The target was a bacterial homolog of stage 0 sporulation protein A: MLEIAVCDDDIADLECAVNMLHKIFTSQKIAYHIEKFMSANQMLENISRIDIGILDISMEELNGIKLGRKLKEKFPDVKLVYITSYEEYCMQVINEVHAFSFLCKPLEYDKLELQILELLNQLPDAIVEKNFYKVTDSNGKGYLSIKLKLRDILYFEYIKRSRKVLIALSDITYEYDCIFEKLVEELQPYDFVVNCRGNLVNLRHIEKIKGFIIYMDNGKELQIAQRRSNDFREEVNKFLQRNS

The starting design was a 94-residue minibinder: GKSPKSYEELILDSFEAPVIFKHQAKALAKGKKPEELSKESLKDANKLIKDVEKFMPKEQVKVFFKALKSIYKKVLGGKAKMSFDEFLAFILSQ

Computed backbone of the complex, before any changes:
């Protein structure tokens, strides 16, 4: 589920943006949730998940630029669109700037849609969820099905003793029945790469690599099979180039 | 020496500075004296405006100050004790 937040201290502008976003995401057939905030401080105190932020710049107390910087500190992968009332400056600068999403008030549906579609292309993992069936968690609790965001999964591991595949998240694991090789094929487009036999790692969660040891961002250490090292490092290099 | 900000950071500054400037101009319009304005906000505006002026292309700097002047005129109109140039000089002295 895509988490969108809109922050604007003018209720008419806030509702206008929210209504347009509903139309955009409904037309894209994406599972989404929109949360509304009327101040930057309200947002910072209450927001727990965000994939896309739509921020009015001209807010009192904490402006939208400062809000955006604080959001990126807390949510490094967040994508932001800034909305401004300084039309003359905005129009001239936007023609010369390609690095940031800025929109001028009054909002135009087609311009907002274009910016959102471009951000969605940058967040394939944020909107991609996978259903897992007949799953047991690390506490022994069984589920008929769960839905997980691919970005939250650190790695998969085939457990020979149980003949199941482990799904590792930051603070919980799940086990389920699947054909490991089919999982590898399915997840290849989403930057999951085999590091050793029966192990599939999400490149987004690699903090560093030293020798044949992968250090994950939750403190877990994984190994690279020596015979796979060249291919694995090539995939990591391709990933870093795409995300630089 | 100082490391200059990236161009992207300068663009963010150029959108932020007018917001802080407008907020301080509104305080003047409500009757605050210049010495009663937020010192933190004045220092922020000072730094942002100076960085924009120093590091952005001249054409963009020209548009930026035109935007500040337009903001001041809209907020204070003909009732300001300080002219735009006087208020800008006050901020740049902080």
């Amino acid at each position: 589920m895509l988490e969108i937040a809109v922050c604007d201290d003018d209720i008419a502008d806030l509702e206008c943006a929210v209504n347009m976003l509903h139309k955009i995401f409904t037309s894209q057939k994406i599972a989404y949730h929109i949360e509304k905030f009327m101040s930057a401080n309200q947002m910072l105190e209450n927001i727990s998940r965000i994939d896309i932020g739509i921020l009015d710049i001209s807010m009192e107390e904490l402006n939208g630029i400062k809000l955006g910087r604080k959001l990126k500190e807390k949510f490094p992968d967040v994508k932001l669109v800034y909305i401004t009332s300084y039309e003359e400056y905005c129009m001239q600068v936007i023609n010369e700037v390609h690095a940031f999403s800025f929109l001028c008030k009054p909002l135009e549906y087609d311009k907002l849609e274009l910016q959102i579609l471009e951000l969605l292309n940058q967040l394939p993992d944020a909107i991609v969820e996978k259903n897992f069936y007949k799953v047991t968690d690390s506490n022994g609790k069984g589920y008929l099905s769960i839905k997980l965001k691919l970005r939250d999964i650190l790695y998969f591991e085939y457990i020979k003793r149980s003949r199941k595949v482990l799904i590792a998240l930051s603070d919980i694991t799940y086990e389920y029945d699947c054909i490991f090789e089919k999982l590898v094929e399915e997840l290849q487009p989403y930057d999951f790469v085999v590091n050793c036999r029966g192990n599939l790692v999400n490149l987004r969660h690699i903090e560093k690599i030293k020798g044949f040891i992968i250090y994950m961002d939750n403190g877990k250490e994984l190994q690279i099979a020596q015979r796979r090292s060249n291919d694995f490092r090539e995939e990591v290099n391709k990933f870093l180039q795409r995300n630089s | 020496g100082k490391s200059p900000k990236s161009y992207e950071e300068l663009i963010l500054d150029s959108f932020e500075a007018p917001v802080i400037f407008k907020h301080q101009a509104k305080a003047l319009a409500k009757g605050k004296k210049p010495e009663e304005l937020s010192k933190e906000s004045l220092k922020d505006a000072n730094k942002l405006i100076k960085d924009v002026e120093k590091f952005m292309p001249k054409e963009q700097v020209k548009v930026f100050f035109k935007a500040l002047k337009s903001i001041y005129k809209k907020v204070l109109g003909g009732k300001a004790k300080m002219s735009f140039d006087e208020f800008l000089a006050f901020i740049l002295s902080q």

The site combined a hydrophobic patch, including target Ile57, Ile65, Val93 and Phe102, with Tyr86, Tyr89 and the basic pair Lys66 and Arg69. The binder's first helix laid Ile11, Leu12, Phe15 and Val19 on the patch, with further contacts from helices 2 and 3. None of these binders was made or assayed, so every structure and binding effect is a prediction.

The first mutant, E16D, shortened a helix 1 glutamate that formed salt bridges with target Lys66 and Arg69, hydrogen-bonded to Asn63 and touched Ile65. It was predicted to bind much more weakly. No reliable pose emerged, so the contacts could not explain why aspartate fared poorly in this setting. The starting sequence remained the working design.

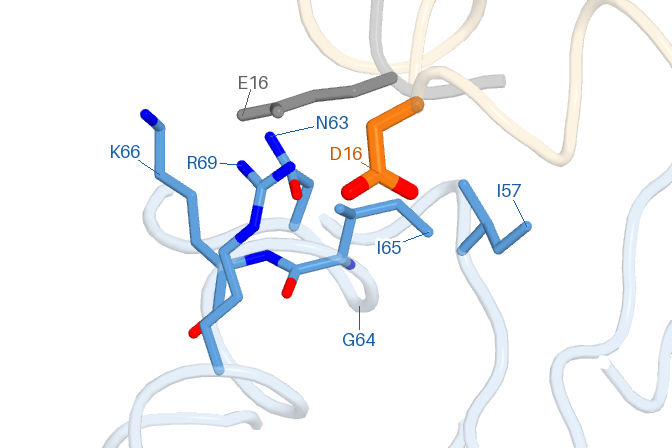
E16D laid onto the earlier pose near target Asn63, Lys66 and Arg69, with the old side chain gray, the new one orange and target residues blue. Each close-up shows one of several predicted models, with close polar atoms joined by dashes; a bond that most other predictions lack is treated as absent in the text.

D13E and V63G came together: binder Asp13 had paired with target Arg69, while Val63, in helix 3, rested against target Tyr89 and Gln92. Weaker binding was predicted, and the complex could not be modelled with confidence. Glycine removes packing surface and can loosen a helix, but either substitution could have been responsible.

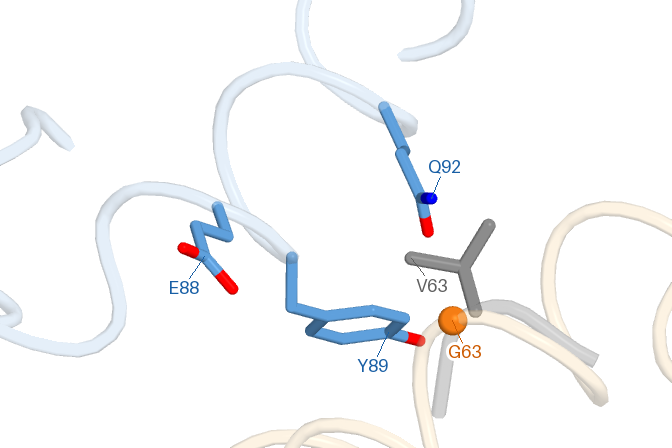
V63G beside target Glu88, Tyr89 and Gln92.

P18I replaced a helix 1 proline that lay against target Tyr86 and made a backbone hydrogen bond with it. This mutant was predicted to bind more tightly and became the working design. Ile18 packed against target Tyr89, and binder Tyr7 gained a contact with target Val97. A larger nonpolar side chain probably suited the aromatic ring, and removing proline may also have helped the helix.

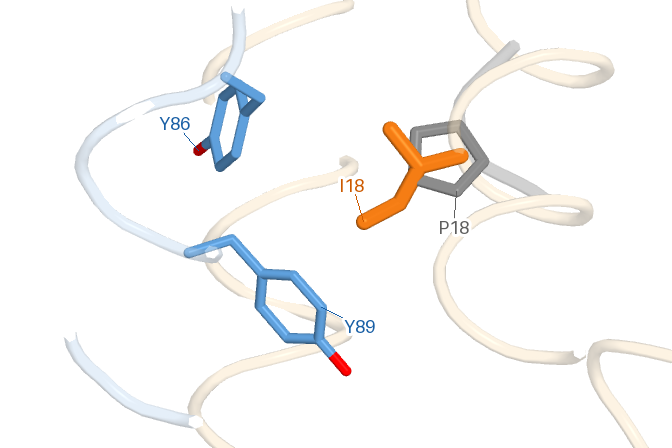
P18I with target Tyr86 and Tyr89.

I18N then exchanged that isoleucine, seated on target Tyr89, for a polar amide. The prediction was for weaker binding. Asn18 only grazed the two tyrosines, while binder Phe15 lost target Thr84 and binder Ile71 lost target Tyr86. Nonpolar packing seemed to matter here, and Ile18 stayed.

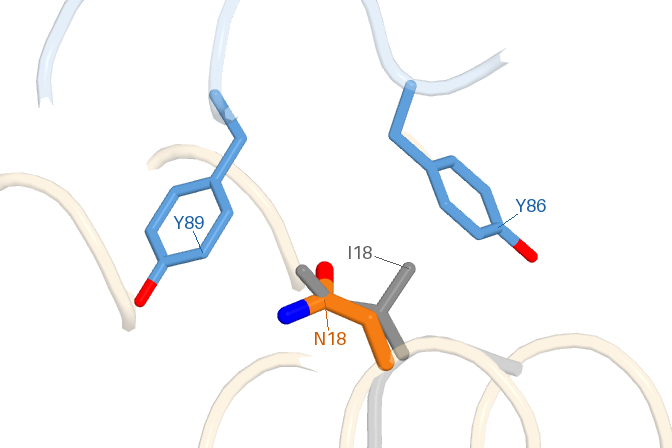
I18N with target Tyr86 and Tyr89.

The next mutant combined S14T with K66L. Binder Ser14 touched and hydrogen-bonded to target Tyr89, whereas the binder's own Lys66, in helix 3, had no lasting target contact. The pair was predicted to bind more weakly. Thr14 kept serine's interactions, but binder Phe64 and Ile71 lost their contacts with target Tyr89 and Tyr86, respectively. Either substitution might have shifted helix 3.

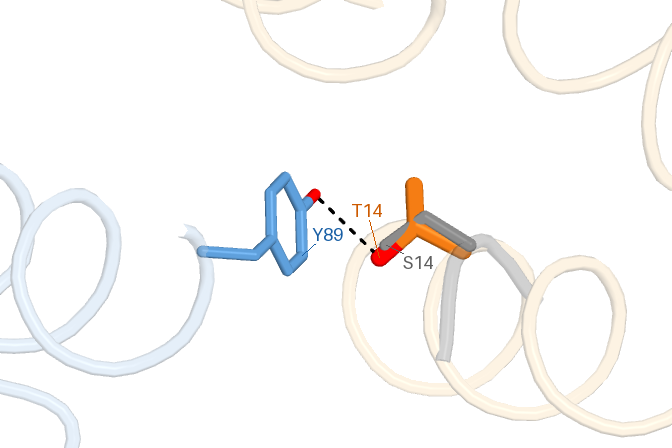
S14T next to target Tyr89.

S14A removed the hydroxyl that bonded to target Tyr89, and the accompanying L92Q changed a helix 4 residue outside the interface. This mutant, too, was expected to bind more weakly. Neither new side chain held a target contact. The missing hydrogen bond was a plausible cause, although an effect of Gln92 on the binder's fold could not be excluded.

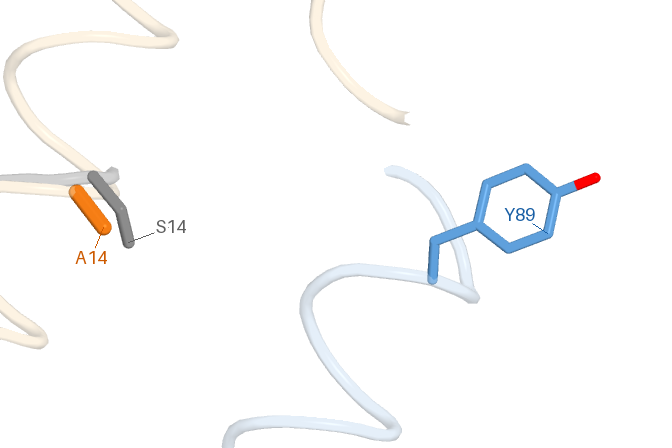
S14A next to target Tyr89.

E16D was next paired with I71N. In the working design, Glu16 touched target Ile65 and formed salt bridges with Lys66 and Arg69, while Ile71, in helix 3, leaned on target Tyr86. Tighter binding was predicted, and both substitutions were carried forward. Asp16 kept those contacts and added a hydrogen bond to target Asn63, which Glu16 had no longer been making. Asn71 still met Tyr86, and binder Ile11 regained a contact with target Phe102. Since E16D alone had fared badly in the starting design, its effect apparently depended on Ile18, Asn71 or both. Neither new substitution could be credited separately.

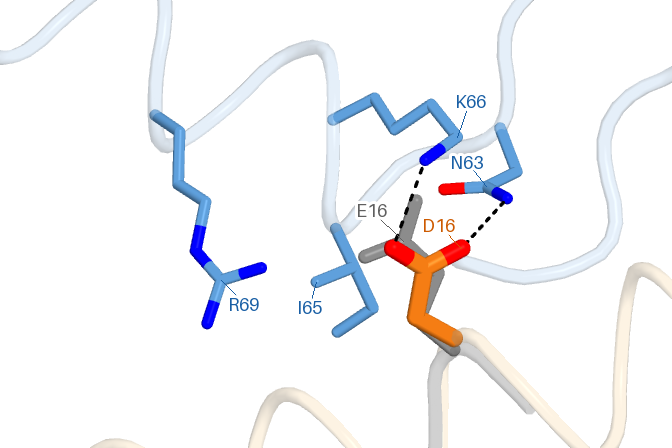
E16D among target Asn63, Ile65, Lys66 and Arg69.

D13N neutralized the binder aspartate that formed a salt bridge with target Arg69. The mutant was predicted to bind more weakly. Asn13 still reached the arginine, but with only a hydrogen bond. Because the two side chains are similar in size, the lost charge was the likely reason.

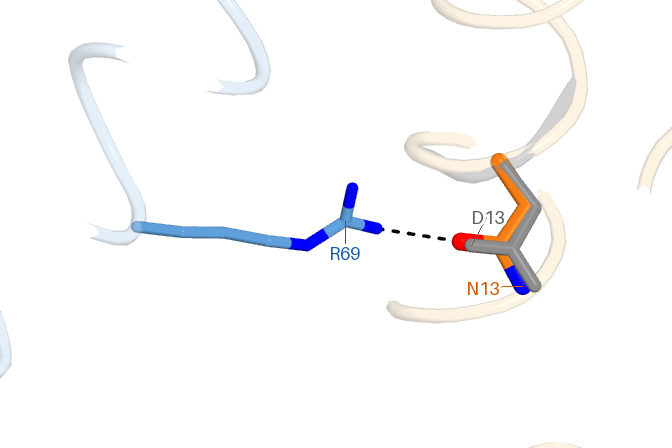
D13N facing target Arg69.

K22E reversed the charge of a helix 1 lysine lying against target Tyr86. It was predicted to bind more tightly and joined the working design. Glu22 preserved the packing and added a hydrogen bond to Tyr86. That bond may explain the gain, since a carboxylate is a good acceptor for a tyrosine hydroxyl.

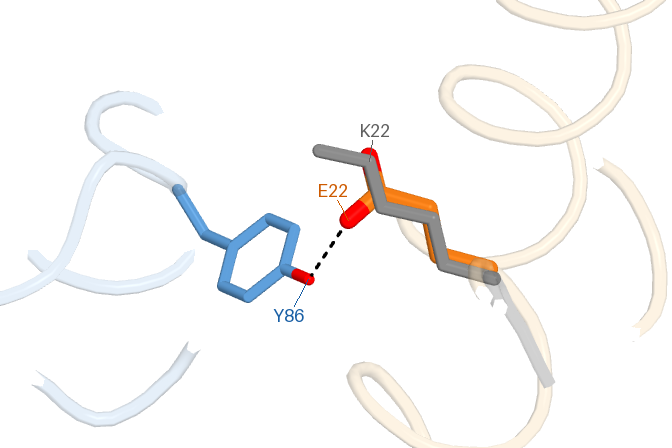
K22E beside target Tyr86.

D16V and Q60M followed. Binder Asp16 had engaged target Asn63, Ile65, Lys66 and Arg69, whereas Gln60, in helix 3, only brushed target Gln92 and Val93. Predicted binding was far weaker, and no dependable pose was found. Valine cannot supply the aspartate's salt bridges or side-chain hydrogen bond, making it the likelier cause, though Met60 was not tried alone.

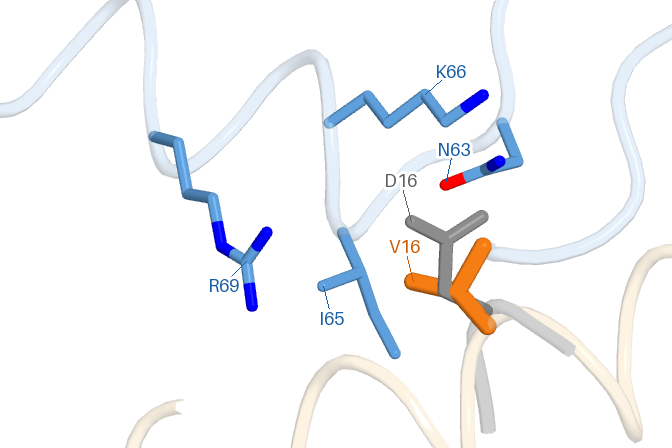
D16V near target Asn63, Ile65, Lys66 and Arg69.

F21Y added a hydroxyl to a helix 1 ring with no persistent target contact. The mutant was predicted to bind about as tightly as the working design and was not kept. Tyr21 found no steady partner either, which probably explained the indifference.

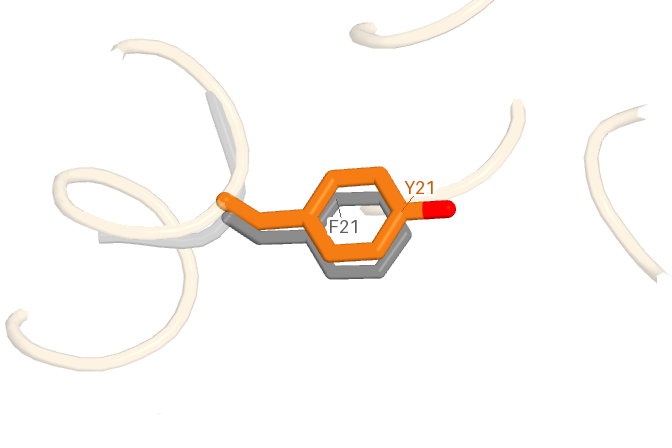
F21Y, with no target residue close enough to be drawn.

D16M, on its own, replaced the aspartate that contacted target Asn63, Ile65, Lys66 and Arg69. This mutant was predicted to bind much more weakly and could not be placed on the target with confidence. Like the valine mutant, it suggested that a nonpolar side chain was a poor match for this basic part of the site.

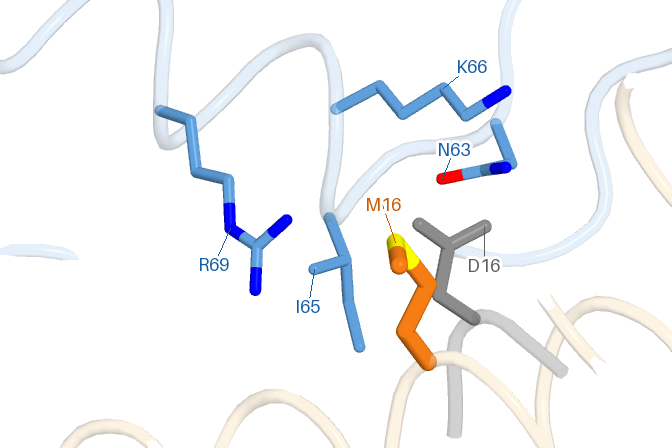
D16M near target Asn63, Ile65, Lys66 and Arg69.

D16N turned the same aspartate, with its two salt bridges, into an amide. Binding was predicted to weaken, though less than with methionine. Asn16 retained the hydrogen bond to target Asn63 and the contact with Ile65, but both salt bridges disappeared, as did the backbone hydrogen bond between binder Glu9 and target Arg69. Polarity without charge apparently did only part of the job.

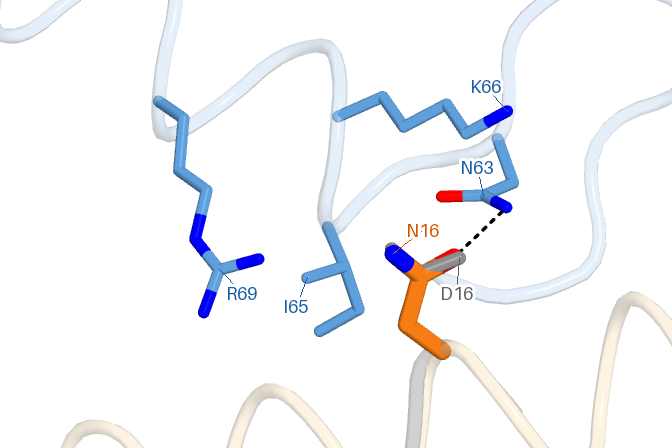
D16N among target Asn63, Ile65, Lys66 and Arg69.

F15L and H23Q changed two helix 1 positions. Phe15 nestled among target Ile57, Ile65, Thr84, Tyr89, Cys90, Val93 and Phe102, while His23 skimmed target Ser58, Met59 and Glu60. Predicted binding was essentially unchanged, so the working design stood. Leu15 touched target Ile65, Tyr89, Ile94 and Phe102, and Gln23 hydrogen-bonded to the backbone of target Met59. Both substitutions may have been neutral, or the new bond may have offset reduced packing.

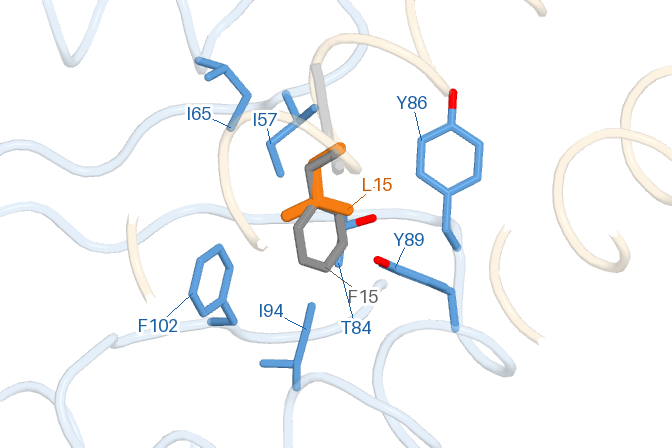
F15L amid target residues including Ile65, Tyr89, Ile94 and Phe102.

H23R put a long, positive side chain in place of the histidine that lightly touched target Ser58, Met59 and Glu60. The mutant was predicted to bind more weakly. Arg23 packed against target Glu60 and hydrogen-bonded to its backbone, so the contacts did not account for the loss.

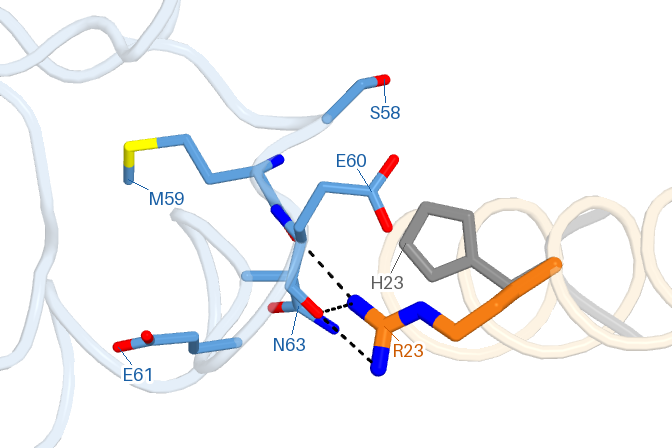
H23R alongside target Ser58, Met59, Glu60, Glu61 and Asn63.

E22F substituted an aromatic ring for the glutamate that touched and hydrogen-bonded to target Tyr86. Much weaker binding was predicted. The binder adopted a different pose, with Phe22 against target Tyr89, Cys90 and Val93, where binder Phe15 had sat. The new ring may have competed for that patch while giving up the bond to Tyr86.

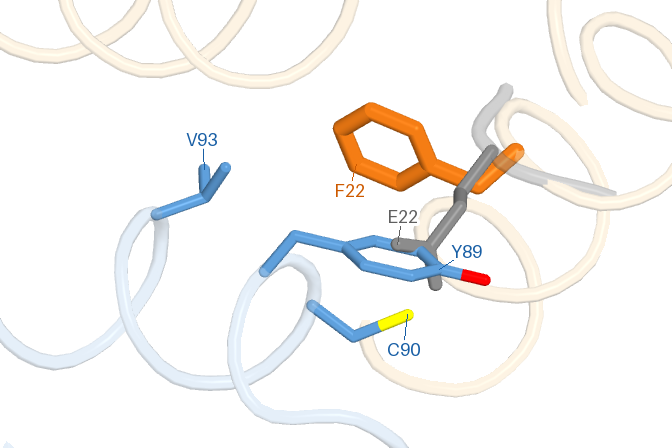
E22F with target Tyr89, Cys90 and Val93, the earlier binder laid onto the new pose.

The best design overall carried E16D, P18I, K22E and I71N, and was predicted to bind far more tightly than the start, with a confidently modelled interface: GKSPKSYEELILDSFDAIVIFEHQAKALAKGKKPEELSKESLKDANKLIKDVEKFMPKEQVKVFFKALKSNYKKVLGGKAKMSFDEFLAFILSQ

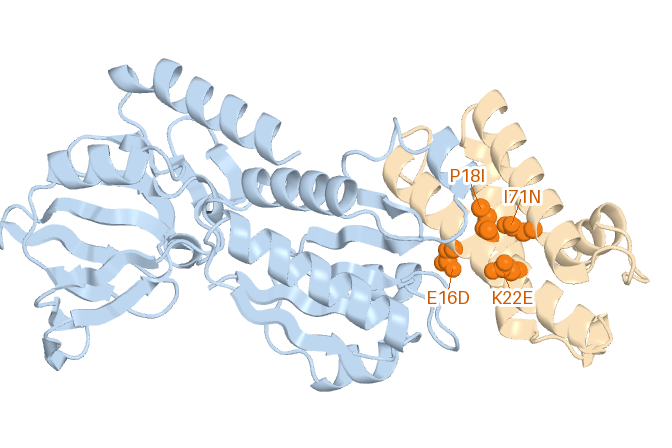
The final complex, with the target pale blue, the binder pale orange and side chains that differ from the start as orange spheres.

Against this target, the predictions favored a binder helix with nonpolar residues at 11, 12, 15 and 19 covering the hydrophobic patch, although only position 15 was varied. They favored acids at 13 and 16 facing the target's basic pair, with aspartate at both in the final setting. Around target Tyr86 and Tyr89, they preferred isoleucine at 18, a hydrogen-bonding glutamate at 22 and, less certainly, serine at 14, supported by helix 3 residues 63, 64, 67 and 71. They disfavored neutralizing 13 or 16, especially making 16 nonpolar, as well as asparagine at 18, phenylalanine at 22 and arginine at 23.